# Side chains at the interface of a LolB minibinder

The target is the outer-membrane lipoprotein LolB from Hahella.

Target sequence: MSKTFSGGRLFATLLTTLVALSGCQLTPPKETTLNAPDDWSQRKSALLAFDHWRLQGKLSVRRGDRLDSAIINEWNQQGERFAIHVSSSLLGLGATQIEGSPKGIRLSQPDNEPLFSERPQQLLEHALGWSIPIESLPYWVRGVPDVREPNQLTFSVDGELISIEQNGWLVEYSRFKQVGDLSLPEKITLTSEDARVKLAITEWRP

Starting minibinder: SNLSDPELIAVVLIRLAEMVANPNENSIPEAREFIRELRSRLRAGAGSTEEDAAAMRQLLYALLRFIREEEAKQQ

The two are predicted to dock like this:
Amino acid sequence: MSKTFSGGRLFATLLTTLVALSGCQLTPPKETTLNAPDDWSQRKSALLAFDHWRLQGKLSVRRGDRLDSAIINEWNQQGERFAIHVSSSLLGLGATQIEGSPKGIRLSQPDNEPLFSERPQQLLEHALGWSIPIESLPYWVRGVPDVREPNQLTFSVDGELISIEQNGWLVEYSRFKQVGDLSLPEKITLTSEDARVKLAITEWRP
Amino acid sequence: SNLSDPELIAVVLIRLAEMVANPNENSIPEAREFIRELRSRLRAGAGSTEEDAAAMRQLLYALLRFIREEEAKQQ
Repeated sequence: MSKTFSGGRLFATLLTTLVALSGCQLTPPKETTLNAPDDWSQRKSALLAFDHWRLQGKLSVRRGDRLDSAIINEWNQQGERFAIHVSSSLLGLGATQIEGSPKGIRLSQPDNEPLFSERPQQLLEHALGWSIPIESLPYWVRGVPDVREPNQLTFSVDGELISIEQNGWLVEYSRFKQVGDLSLPEKITLTSEDARVKLAITEWRP
Repeated sequence: SNLSDPELIAVVLIRLAEMVANPNENSIPEAREFIRELRSRLRAGAGSTEEDAAAMRQLLYALLRFIREEEAKQQ
């Protein structure tokens, strides 16, 4: 029987065509490539070595018809340990302190007992009704993938990181700023099936 | 779902093409459901060929881009 049809090449061709058609363009799309620029390995290594920093910013979260916003008063990263102070008038929660280490995550709010879990995603999902991959965020905010998980990167033809596809999240970069010798993100959009998060980083403190 | 991985891939391809061509108020909910199904199969892993897994990953992120674009139109 010679009627075996190779579905893989047909699907790959159809899928590539469909992806190209998924944008209805009144303006030309930004030219992109999966090919990393020649200096990507060096840039990635420098960004990964940048593991002690502080940032401030704003975030918004869209979930269905809900749009919530918050201020990141300070995110202090010290290697694998972090402390994030977040305030939100729309959640009715007041100030929230999120502290993490390899041992787990602690969530503290005024007038409530602190919550601790060795499973950060489950705690955040329980406490907030949705979750962001808090263990990957320290990588993504610097403009690198979480090196512990499979990923696919997209670059502009000029070598700027455009997106990371990782762990069911689409991470898109729309603005970078030179901070010392590093180019660091200022505006990031993170999309999952359940949420869209926009993060505007207003200050980096190396 | 009772669909095989290749059958799911074909269905999502067809439905995504229609959603892109004629978006409506049900497009985002439908895309979300397909993403959940695709993620479930990718986590299970054991039954998928590498070719099918690659196609499902491409569809998952195409659906995420569709949602992002459609929500941007609502601004």

All structures and binding effects here are computed predictions, not measurements.

## Helix 3 and the C-terminal tail

Round 1. What does Y61L, in the binder's helix 3, do to binding?

Prediction: It impairs binding severely compared with the starting design, our first incumbent. Y61 lies against target E165, G168 and W169 and hydrogen-bonds to the backbone of Q166 and G168. With leucine, the binder has no reliable placement, plausibly because both the ring and its hydroxyl are gone.

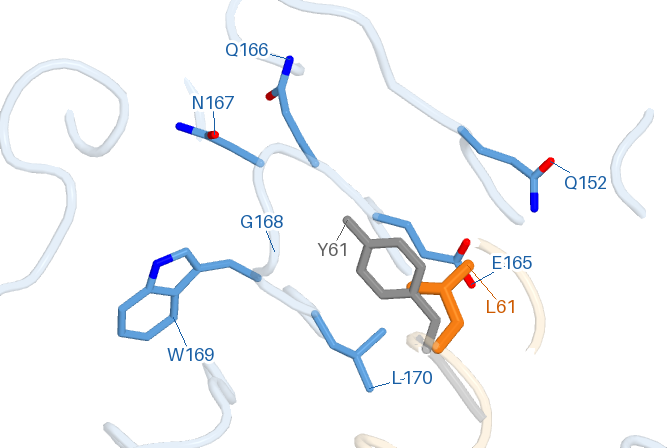
Y61L overlaid on the incumbent's pose near target E165, Q166, G168 and W169, with the old side chain grey, the new one orange and target residues blue. Only one of the repeated predictions is pictured each time, with dashes for its possible hydrogen bonds; a bond that most other predictions lack is treated as absent in the text.

Round 2. Is the interaction likely to be reinforced by Q74W, at the end of helix 3?

Prediction: No, it is likely to be badly undermined. Q74 hydrogen-bonds to target R62, whereas the tryptophan variant yields no convincing complex. Glutamine's amide oxygen can accept a bond from arginine, a job the bulky indole probably cannot take over.

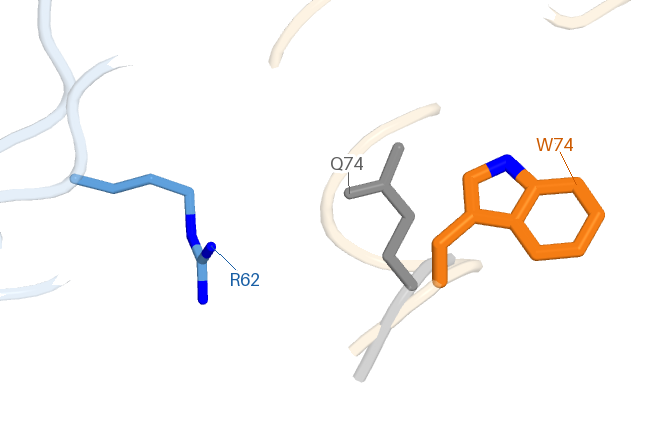
Q74W beside target R62.

Round 3. Is L64F, in the middle of helix 3, favourable or unfavourable for binding?

Prediction: Strongly unfavourable. L64 nestles against target L170, T191 and S192, and phenylalanine leaves the docking uncertain. Both side chains are hydrophobic, so size or shape is the likelier problem.

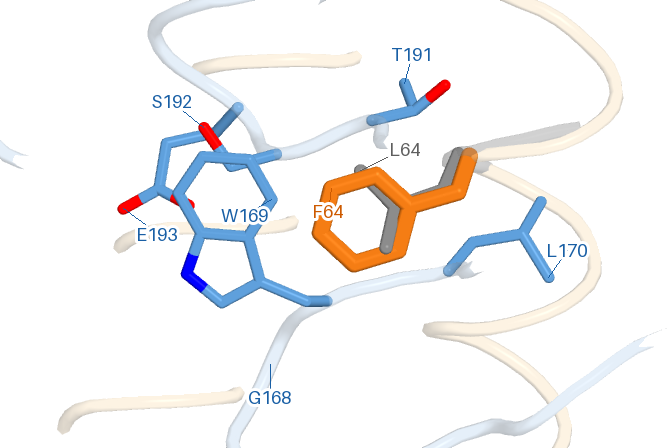
L64F overlaid on the incumbent's pose, near target L170, T191 and S192.

Round 4. Assuming the K73A variant were built, would it beat the incumbent at binding?

Prediction: Probably not; it would fall far short. K73, late in helix 3, has no lasting contact with the target, yet the alanine variant cannot be placed with confidence. The contacts do not explain this result.

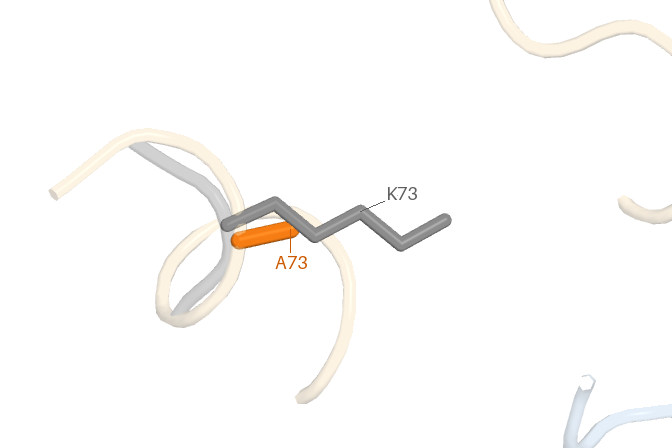
K73A, with no target residue close enough to draw.

Round 5. Would L64Y make the binder hold the target any differently from the incumbent?

Prediction: Yes, much more weakly. Leucine's fit against target L170, T191 and S192 again gives way to an uncertain complex. Tyrosine and phenylalanine fare alike, suggesting that this spot has little room for an aromatic ring.

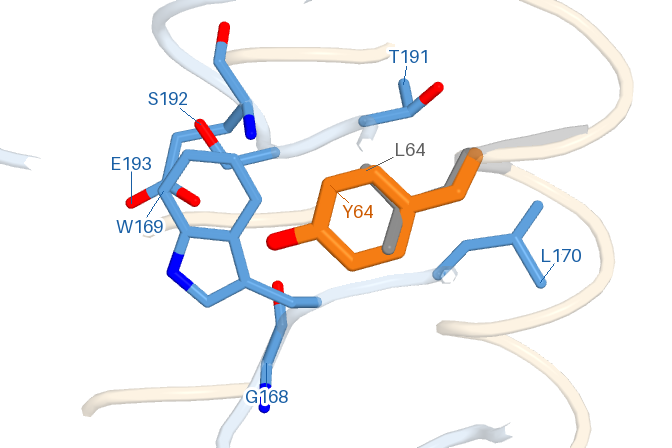
L64Y overlaid on the incumbent's pose, near target L170, T191 and S192.

Round 6. What does Q75E, at the binder's C-terminus, do to binding?

Prediction: It enhances binding. Q75 only grazes target R196 and K198, while E75 forms salt bridges with both and with target R62. Glutamate is about the size of glutamine, so the gain probably comes from bringing a negative charge to this basic patch. The Q75E variant becomes the incumbent.

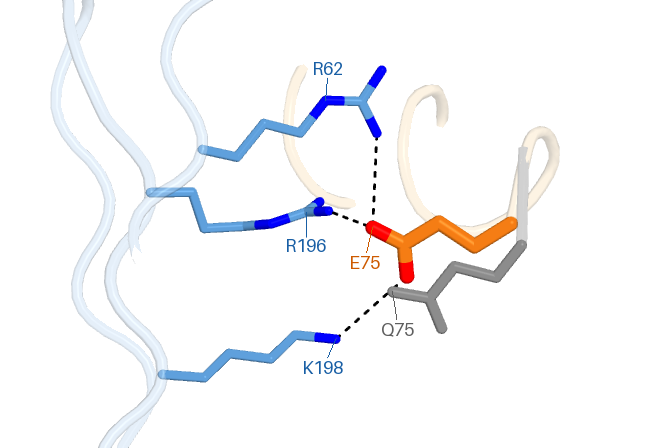
Q75E with target R62, R196 and K198.

## Contacts along helices 1 and 3

Round 7. Is the interaction likely to be reinforced by L13S, in the binder's helix 1?

Prediction: No, it is likely left as is. In the incumbent, L13 rests on target L14 and L18; serine meets target L15 instead as the binder shifts. Binder L16, Q58 and L59 lose their packing, while binder D52 gains a salt bridge to target R9 that may compensate. The incumbent stays.

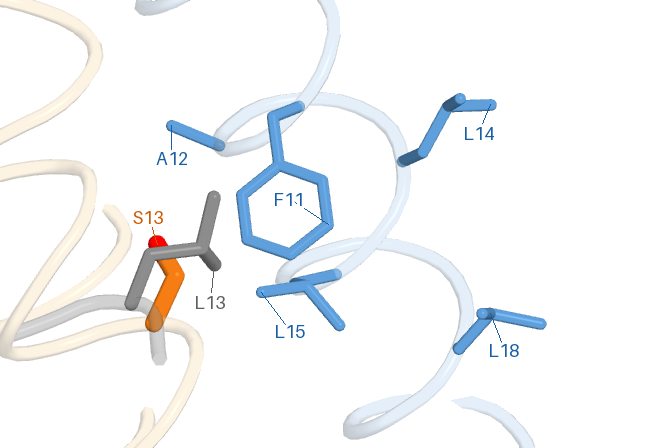
L13S near target L14, L15 and L18.

Round 8. Is L13A favourable or unfavourable for binding?

Prediction: Neither; it looks neutral. Alanine also trades target L14 and L18 for L15 in a shifted pose. Binder L16 and Q58 lose contacts, and binder R36 loses its salt bridge to target D194. A large side chain seems dispensable at position 13, though the incumbent keeps its leucine.

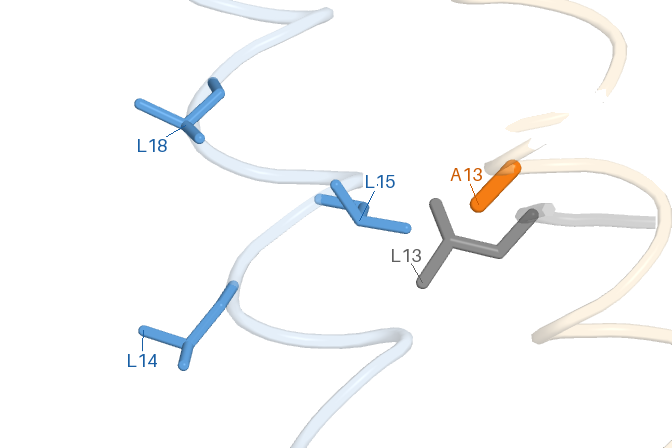
L13A beside target L14, L15 and L18.

Round 9. If the Y61M variant were built, would it outdo the incumbent at binding?

Prediction: Probably not; it would trail by a wide margin. Binder Y61 lies along target E165, Q166, G168 and W169, with hydrogen bonds to the backbone from Q166 to G168. Methionine gives no dependable pose. As with leucine, hydrophobicity alone appears unable to replace tyrosine.

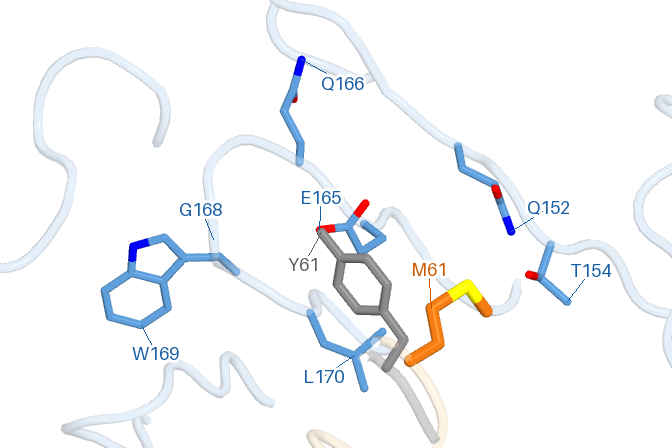
Y61M near target E165, Q166, G168 and W169.

Round 10. Would Q58L, in helix 3, change how tightly the binder holds the target?

Prediction: Yes, it would hold far more weakly. Q58 sits against target L15, and the leucine variant finds no clear binding mode. Leucine ought to suit such a greasy neighbour, so this contact offers no ready explanation.

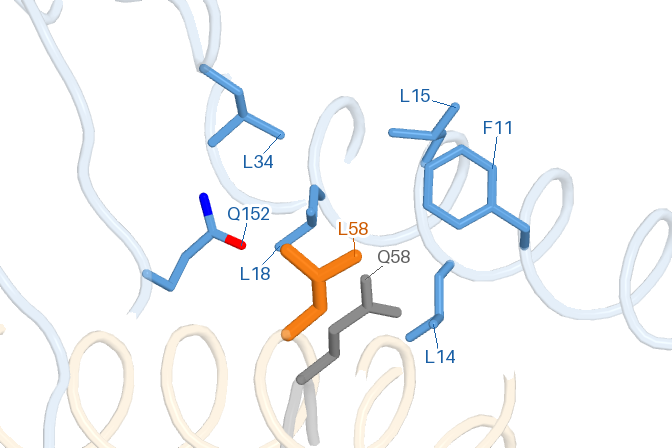
Q58L with target F11, L14, L15 and L18.

Round 11. What does V20Q, in helix 1, do to binding?

Prediction: It impairs binding. V20 just brushes target S22, and glutamine finds no steady partner. The pose shifts: binder L13 exchanges target L14 for V19, binder L16 leaves target L18, and binder R36 loses its bridge to target D194. The cost may lie in this wider rearrangement, although similar losses look harmless in round 8.

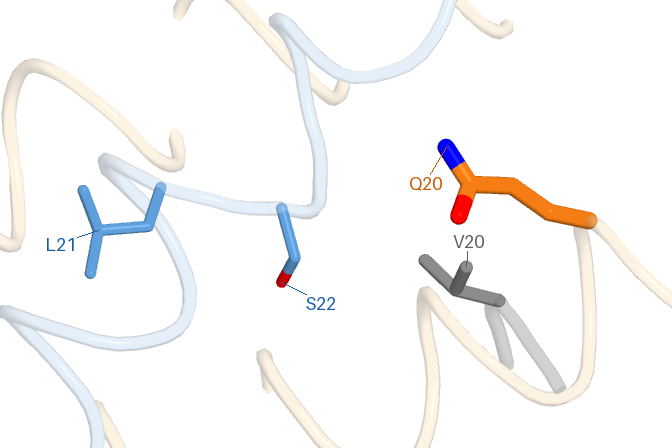
V20Q beside target L21 and S22.

## The target's basic patch and G168 loop

Round 12. Is the interaction likely to be reinforced by E75R, in the binder's tail?

Prediction: No, it is likely to be greatly weakened. E75 pairs with target R62, R196 and K198, while arginine leaves no trustworthy pose. Charge repulsion would fit the whole series here: negative ranks above neutral, and positive does poorly.

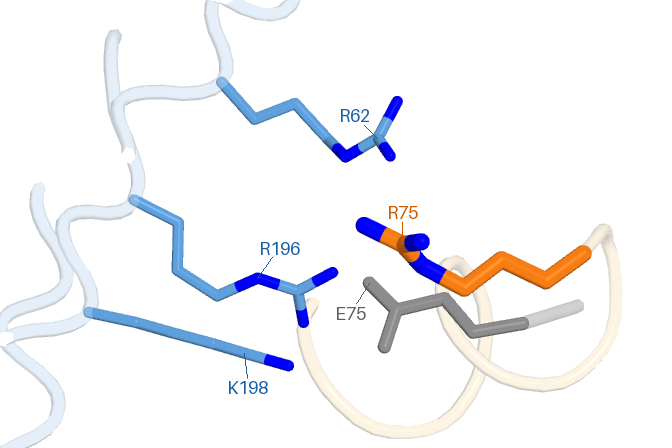
E75R with target R62, R196 and K198.

Round 13. Is L60Y, in helix 3, favourable or unfavourable for binding?

Prediction: Favourable. L60 scarcely reaches target G168, but tyrosine presses against it and hydrogen-bonds to its backbone. Glycine leaves the main chain accessible, which probably suits a long ring tipped with a hydroxyl. Elsewhere, binder R68 gains a backbone hydrogen bond with target R196, and binder R36 loses its bridge to target D194. L60Y joins Q75E in the incumbent.

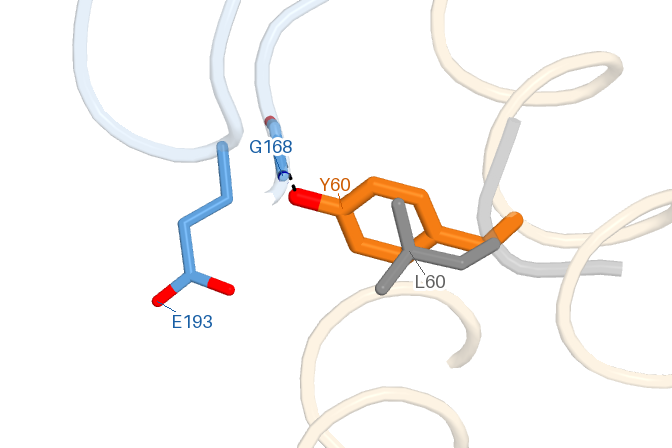
L60Y beside target G168 and E193.

Round 14. Assuming the E71A variant were built, would it bind better than the incumbent?

Prediction: Probably not; it would fall short. E71, in helix 3, leans on target R62 and forms a salt bridge with target R196. Alanine only skims R196, and binder R68 loses its backbone bond to that residue. The basic patch again seems to prefer an acidic partner.

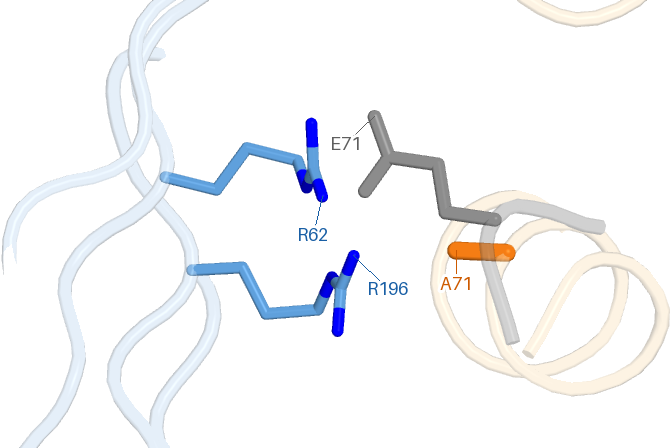
E71A with target R62 and R196.

## Contacts along helices 1 and 2

Round 15. Would L13A, now alongside Y60 and E75, make any difference to binding?

Prediction: No, essentially none. Here binder L13 contacts target F11 and L15, whereas alanine makes only glancing contact with target A12 and L15. Binder V20 picks up packing against target V19, perhaps offsetting the loss. The substitution is not kept.

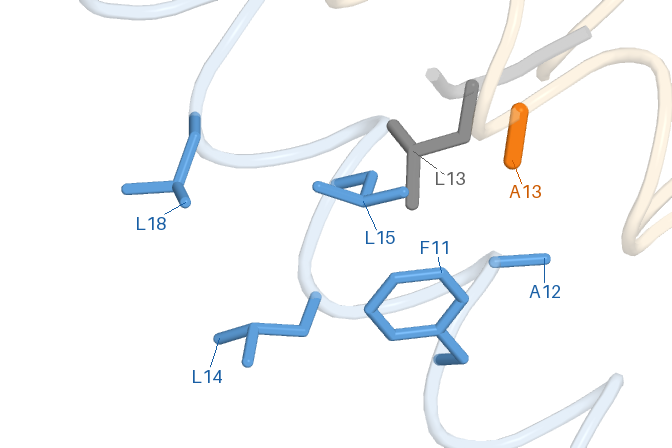
L13A near target F11, A12 and L15.

Round 16. What does I35A, in helix 2, do to binding?

Prediction: It enhances binding. I35 sits against target E193, which alanine hardly reaches. Binder R32 and R36 now settle onto E193, and R36 regains its bridge to target D194, although binder R68 loses its backbone bond with target R196. Removing hydrophobic bulk may let the arginines approach this acidic loop. I35A is carried forward.

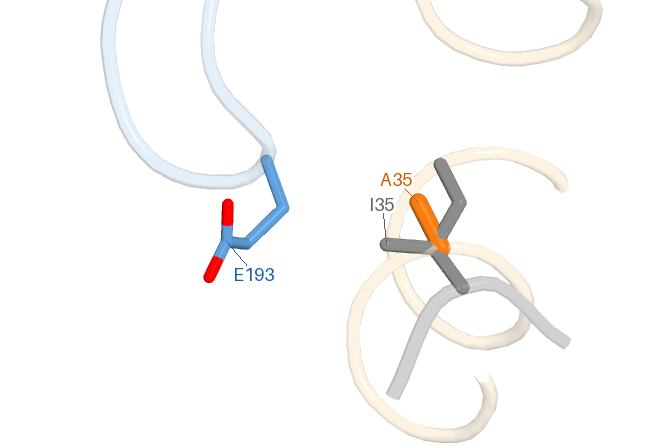
I35A beside target E193.

## The whole interface

The best design overall combines I35A, L60Y and Q75E. It is predicted to bind far better than the start, with a confidently modelled interface.

Final sequence: SNLSDPELIAVVLIRLAEMVANPNENSIPEAREFARELRSRLRAGAGSTEEDAAAMRQLYYALLRFIREEEAKQE

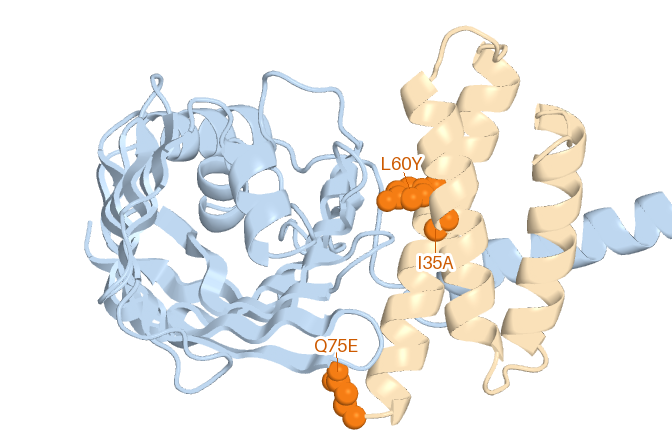
The final complex, with the target pale blue, the binder pale orange and the I35A, L60Y and Q75E side chains as orange spheres.

The predictions favour a binder anchored by helix 3, with tyrosines at 60 and 61 bonding to the backbone around target G168 and leucine at 64 against target L170, T191 and S192. Charges should complement the target: glutamates at binder 71 and 75 face the basic patch around target R196, while binder R65 and R68, never varied here, pair with target E165 and E172. On helix 2, a small alanine at 35 is preferred to isoleucine, among arginines that meet target E193 and D194. Binder position 13 is tolerant, accepting leucine, serine or alanine.

The predictions argue against leucine or methionine at binder position 61, aromatic rings at 64, removing the acid at 71 and placing a positive charge at 75. They also favour keeping binder V20, Q58, K73 and Q74, although each is tested against only one alternative.